Substitutions in a minibinder against CopZ

An arginine stands out from a strand of the copper chaperone CopZ from Planococcus, in a site that also takes in acidic side chains and a neighboring helix. The starting minibinder, 94 residues long, paired a strand with that strand and laid a helix alongside. All structures and binding outcomes here were predicted by computation, and none was measured.

Target sequence: MKTITLFVKEATSEKPIRALEAIIIAMDGVERALVDTADGEVKISFDEKVLGQEQLIERIRQDGFHIV

Starting binder: SSFEEDVALVESIVRDFEESVKERLRRLGGRPGRMFVIVKLPSEAAVKAVLKKMLAVLKKLGVELEDAVVESEDDDDDDGEKIILRVSVELNSQ

The predicted pose of the binder on its target:
């Protein structure tokens, strides 16, 4: 189980956050995510034996989110 | 998953949640803020346990729950055991 921290430009209001949550939680291996609206901080906990960190990041980018 | 694995999962999620809320309260320094949490859980029993314990944490810390939603992760024939809990929290809402 690994936890990473990302800062996502769009993760400062509810609608983009809900879209982001849906993308993240749909990936096999993801257990949970937390989003802080103050700075767009996104913490994701996932099983690195199932899901690679770069795969996770790329999936988020594919849907148009900008990781700062 | 086994009962013991589910208990360990619930405890881990709640511990991380409490530490995250405490950290955010500290960083905000009295300013209002919001947190969103989404969790994938193996059963309705695990969801109820996590939510009950999260509510106890929020009460202990004087923090307001904004919303909690339970959704099935859909698929037609998936084993049907994954359930999604989405929670939003208002920090320093007063």
């Amino acid at each position: 189980m690994k936890t990473i921290t990302l800062f996502v430009k769009e993760a400062t209001s509810e609608k983009p956050i809900r879209a982001l949550e849906a993308i993240i939680i749909a990936m096999d291996g993801v257990e949970r995510a937390l989003v802080d609206t103050a700075d767009g901080e996104v913490k994701i906990s996932f099983d690195e034996k199932v899901l690679g960190q770069e795969q996770l990041i790329e999936r988020i980018r594919q849907d148009g989110f900008h990781i700062v | 998953s086994s009962f013991e694995e589910d208990v360990a999962l619930v405890e881990s999620i709640v511990r991380d949640f409490e530490e995250s809320v405490k950290e955010r309260l500290r960083r905000l320094g009295g300013r209002p803020g919001r947190m969103f949490v989404i969790v994938k859980l193996p059963s309705e029993a695990a969801v109820k346990a996590v939510l009950k314990k999260m509510l106890a944490v929020l009460k202990k810390l004087g923090v307001e729950l904004e919303d909690a939603v339970v959704e099935s992760e859909d698929d037609d024939d998936d084993d049907g055991e994954k359930i999604i809990l989405r929670v939003s929290v208002e920090l320093n809402s007063q």

Each variant was compared with the parent sequence, the best design up to that point. Residues belong to the binder unless marked as the target's.

1. Owing to the substitution of Asp16 to Gln, the modelled complex weakened greatly. Asp16, on the first helix, had formed a salt bridge with target Arg32, whereas Gln made only a hydrogen bond. The negative charge therefore seemed important, and Asp16 was kept.

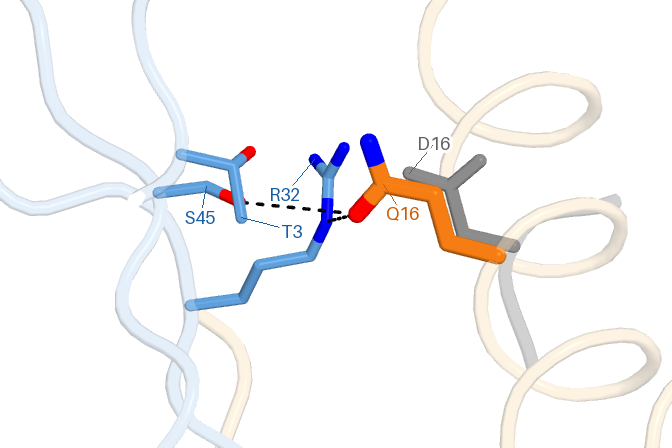
Asp16 to Gln beside target Arg32, with the old side chain gray, the new one orange and target residues blue. These views use one predicted model apiece and draw its polar contacts as dashes; the discussion ignores those that don't recur across predictions.

2. After Arg24 to Ile, Arg34 to Asn and Lys40 to Tyr, the predicted interface was far less stable. The two arginines had formed salt bridges with acidic target residues, and Lys40 had bonded to the target backbone. No reliable pose emerged, and this variant alone could not show which substitution was responsible.

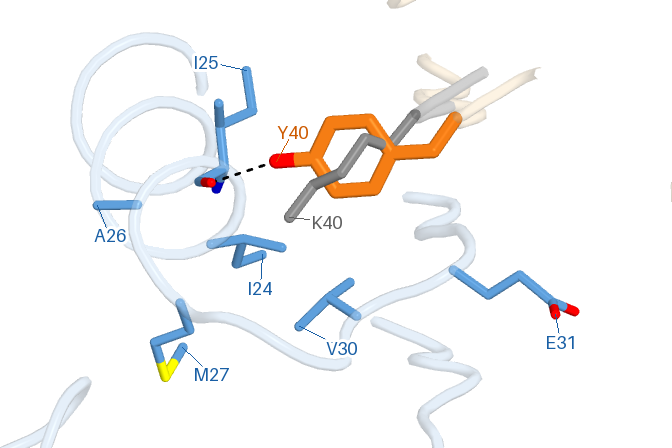
Lys40 to Tyr near target Ile25, Met27 and Glu31.

3. Carrying Ser12 to Ala, Arg24 to Met and Ser88 to Ala, the binder was predicted to bind about as well as the parent sequence, which was retained. Both serines had only grazed the target. Met24 still rested against target Asp36 without the salt bridges to target Asp36 and Glu41, while Arg27 gained one to target Asp36, perhaps compensating.

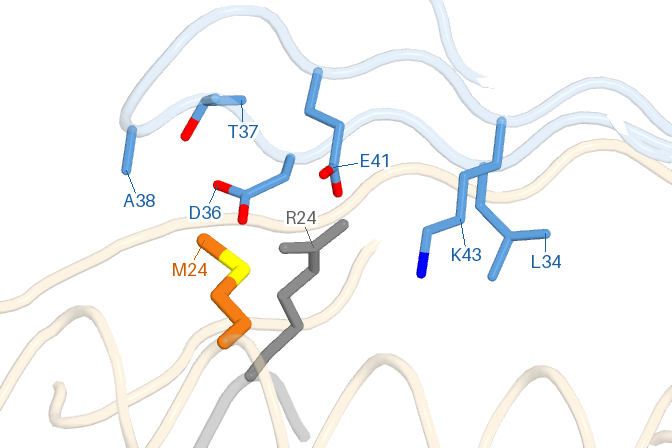
Arg24 to Met near target Asp36 and Glu41.

4. With Lys40 to Tyr alone, the computed complex weakened sharply. Lys40, on the first strand, had lain against target Ile25 and hydrogen-bonded to the backbone of target Ile25 and Met27. Tyr gave no dependable pose, possibly because a rigid ring cannot present a donor as a flexible lysine can. This substitution could by itself account for variant 2.

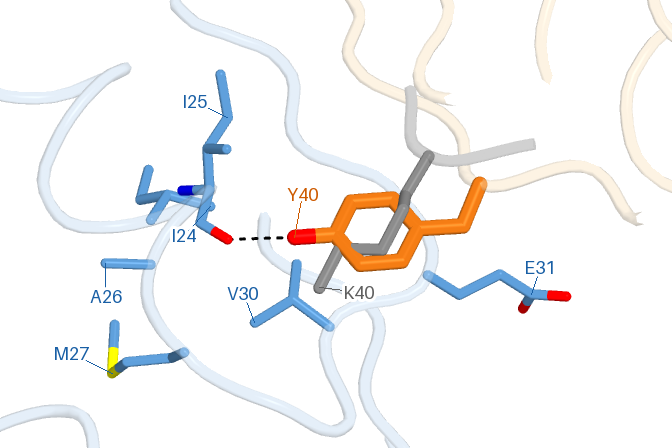
Lys40 to Tyr near target Ile25, Met27 and Val30.

5. The interface after Ile13 to Arg was predicted to be much less stable. Ile13, on the first helix, had packed against target Arg32, but Arg merely brushed target Glu31, and Leu9, Phe36 and Ile38 each lost a contact. A positive side chain was presumably a poor neighbor for the target's arginine.

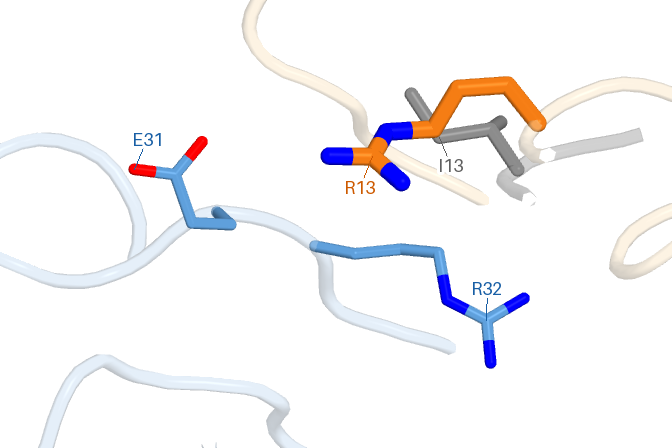
Arg13 in place of Ile13, beside target Glu31 and Arg32.

6. Carrying Arg34 to His, the binder was probably weaker than the parent sequence in the model. His kept the first strand's backbone hydrogen bonds with target Thr37 and added packing there, but lost the salt bridge to target Glu14. That loss may have contributed, though one replacement could not separate charge from shape.

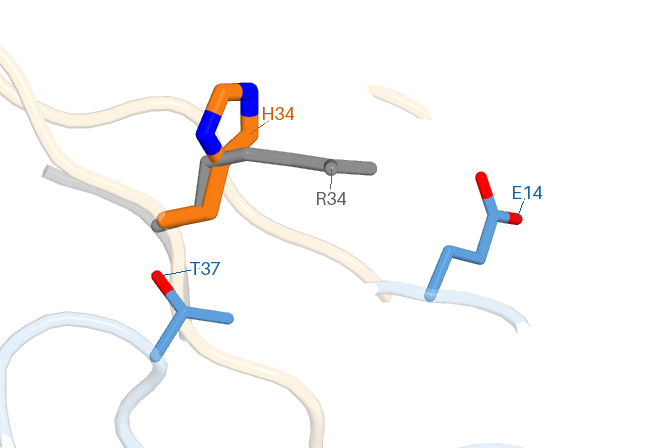
Arg34 to His near target Glu14 and Thr37.

7. Owing to Phe36 to Trp, Ile38 to Leu and Arg86 to Lys together, the predicted complex weakened greatly. Phe36 had packed against target Glu14, Ile17, Arg18 and Thr37, and Trp retained only target Ile17. Ile38 had packed against target Glu21, Ile25 and Ala33, and Leu retained only target Glu21. Backbone pairing survived and Lys86 escaped a like-charge approach to target Arg18, so poorer side-chain fit was the likely cause, although no substitution was isolated.

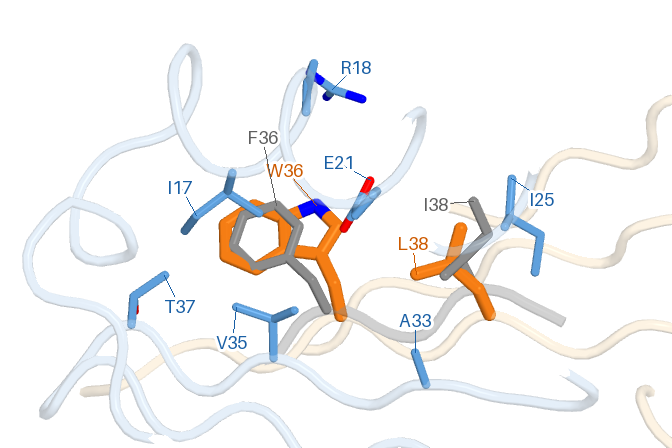
Phe36 to Trp and Ile38 to Leu near target Ile17, Glu21 and Ile25.

8. The interface after Arg24 to Leu was predicted to be more stable, and this variant became the parent sequence. Leu kept the helix packed against target Asp36 while giving up both salt bridges, and Arg27 gained one to target Asp36. A compact nonpolar side chain may have left the acidic patch to Arg27. However, variant 3 showed the same exchange without a gain, so the contacts were an incomplete explanation.

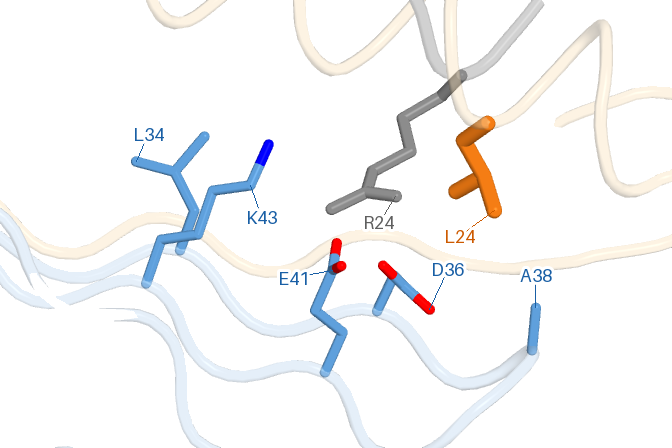
Arg24 to Leu near target Leu34, Asp36 and Glu41.

9. Carrying Phe36 to Arg, the binder was expected to be far weaker than the parent sequence. Arg gained a salt bridge to target Glu21, but abandoned the ring's packing against target Glu14, Ile17 and Arg18, and brought its charge close to that arginine. The new ion pair apparently could not replace a well-fitted nonpolar surface.

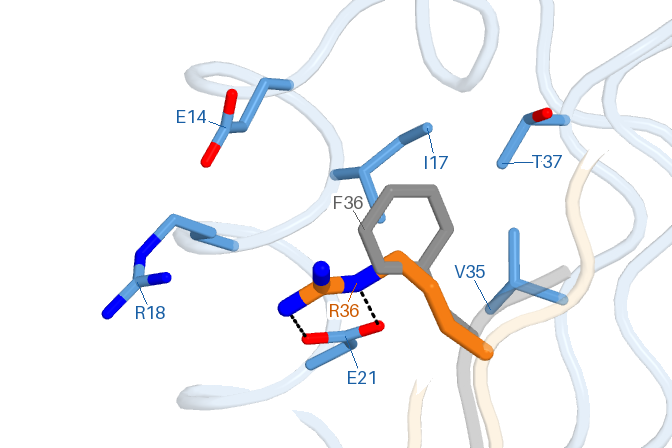
Phe36 to Arg among target Ile17, Arg18 and Glu21.

10. With Leu9 to Met, Ile13 to Leu and Glu73 to Leu, the modelled complex held about as before, and the parent sequence stayed. Met9 and Leu13 preserved the packing against target Glu31 and Arg32, respectively, while position 73 lost only a marginal touch on target Ile25. These helix positions seemed to accept similar nonpolar side chains.

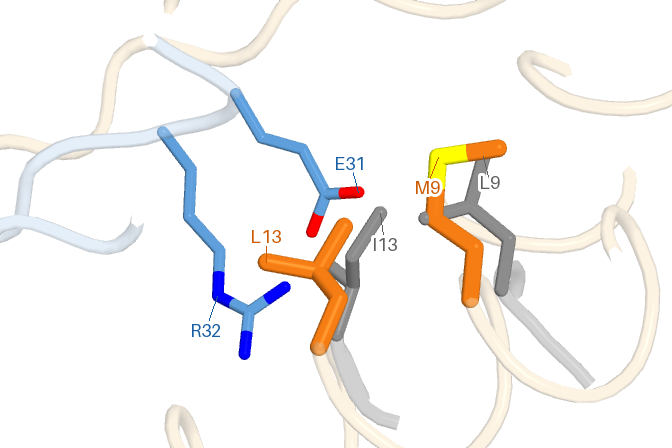
Leu9 to Met and Ile13 to Leu beside target Glu31 and Arg32.

11. After Val39 to Gln, the computed interface was far less stable. Val39, on the first strand, had packed against target Arg32. Gln did so too and added hydrogen bonds to that arginine and the backbone of target Glu31, but Leu9 and Ile13 lost their packing. The longer polar side chain may have displaced the helix, at a cost the new bonds did not repay.

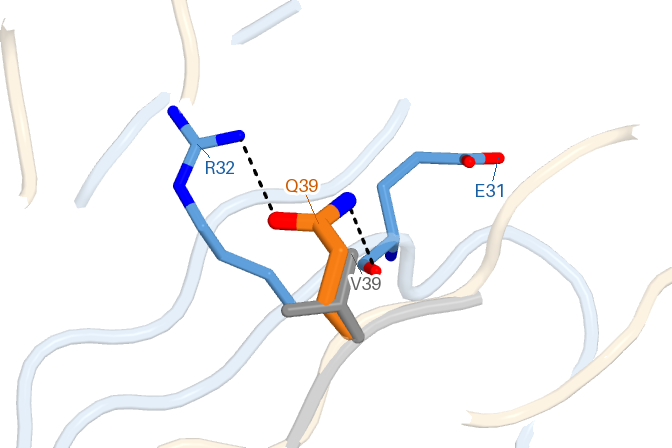
Val39 to Gln beside target Glu31 and Arg32.

12. Carrying Arg27 to Leu, Leu28 to Asn and Ile84 to Val, the binder was predicted to be much weaker than the parent sequence. None of the new residues held a steady target contact, and Leu24 came away from target Asp36. Arg27 had bridged to target Asp36, Asp39 and Glu41, while the other two barely reached the target, making the lost charge the leading, though unproven, suspect.

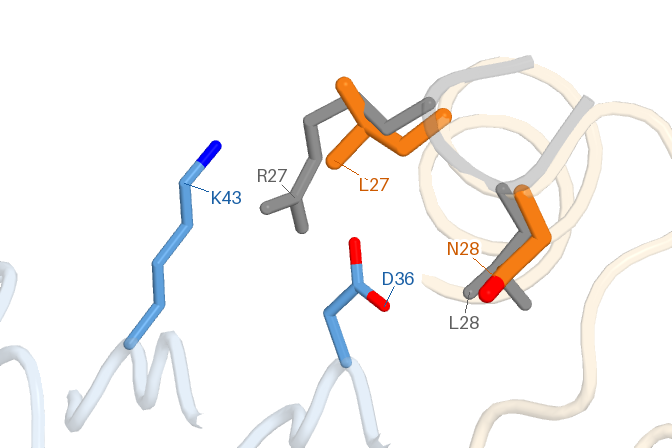
Arg27 to Leu and Leu28 to Asn near target Asp36 and Lys43, with the old binder laid onto the new pose.

13. Owing to the combination of Leu24 to Met, Arg34 to Asn and Phe36 to His, the predicted complex weakened. Met24 still met target Asp36, and Asn34 kept the backbone bonds with target Thr37 but lost the salt bridge to target Glu14. His36 retained target Ile17 and hydrogen-bonded to target Glu21, yet left target Glu14 and Arg18. A smaller, polar ring may have fitted less well, but its effect was not isolated.

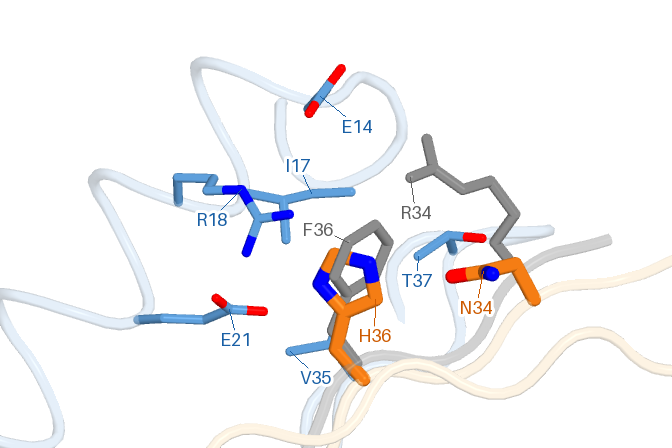
Phe36 to His and Arg34 to Asn near target Glu14, Ile17, Glu21 and Thr37.

14. The interface after Ser12 to Gln, Leu24 to Ile and Arg34 to Asn was more stable in the prediction, and all three entered the parent sequence. Gln12 lost a hydrogen bond to target Arg32, and Ile24 stayed against target Asp36. Asn34 exchanged the salt bridge to target Glu14 for packing on target Thr37, while Met35 regained target Leu34 and Phe36 regained target Thr37. Closer strand packing might explain the gain, though no single substitution could be credited. The salt bridge was evidently dispensable here, so its loss alone was a doubtful explanation for variant 6.

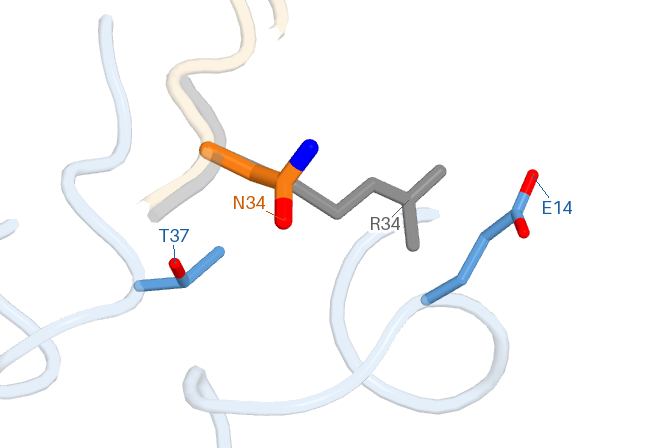
Arg34 to Asn near target Glu14 and Thr37.

15. Carrying Ile13 to Lys, Ile24 to Met and Ile38 to Pro, the binder was computed to be far weaker than the parent sequence, with no trustworthy pose. Ile38 had paired with the backbone of target Ala33, and proline lacks the amide hydrogen that strand pairing uses. Lys13 also put a positive charge where Ile had packed against target Arg32. Either could have been decisive.

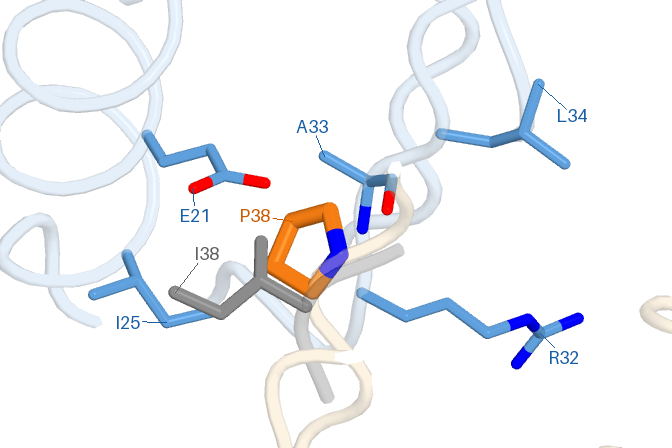
Ile38 to Pro near target Glu21, Ile25 and Ala33, with the variant laid onto the earlier design's pose.

16. With Arg27 to Lys, the modelled complex remained about as strong as before, and Arg27 was kept. Lys preserved the salt bridges to target Asp36 and Glu41, added one to target Asp39, and avoided a like-charge approach to target Lys43. Positive charge seemed to matter more than which residue supplied it.

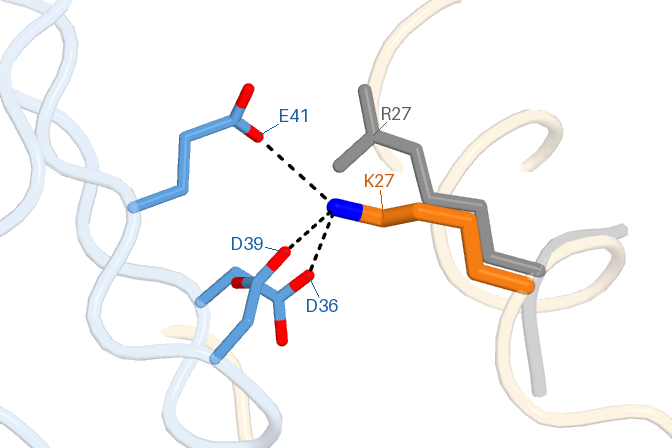
Arg27 to Lys among target Asp36, Asp39 and Glu41.

Variant 14 was the best design overall, with a confidently modelled interface and better predicted binding than the start. Its net substitutions were Ser12 to Gln, Arg24 to Ile and Arg34 to Asn.

Final binder: SSFEEDVALVEQIVRDFEESVKEILRRLGGRPGNMFVIVKLPSEAAVKAVLKKMLAVLKKLGVELEDAVVESEDDDDDDGEKIILRVSVELNSQ

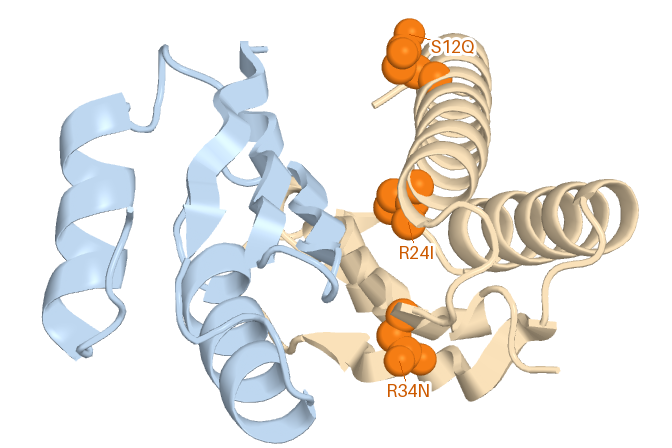
The final complex, with the target pale blue, the binder pale orange and side chains that differ from the start as orange spheres.

Against CopZ, the predictions favored a binder strand paired with the target backbone from Glu31 to Thr37, carrying Phe36 and Ile38 against the target helix and Lys40 toward the backbone at its end. Around target Arg32, they favored a negative Asp16, a small nonpolar Val39 and nonpolar side chains at positions 9 and 13. The acidic patch around target Asp36 suited Leu or Ile at position 24 and Arg or Lys at 27, while position 34 could do without a charge when Asn occupied it. The predictions argued against positive charge at 13 or 36, Tyr at 40, probably proline within the paired strand, and new polar bonds gained at the expense of existing packing.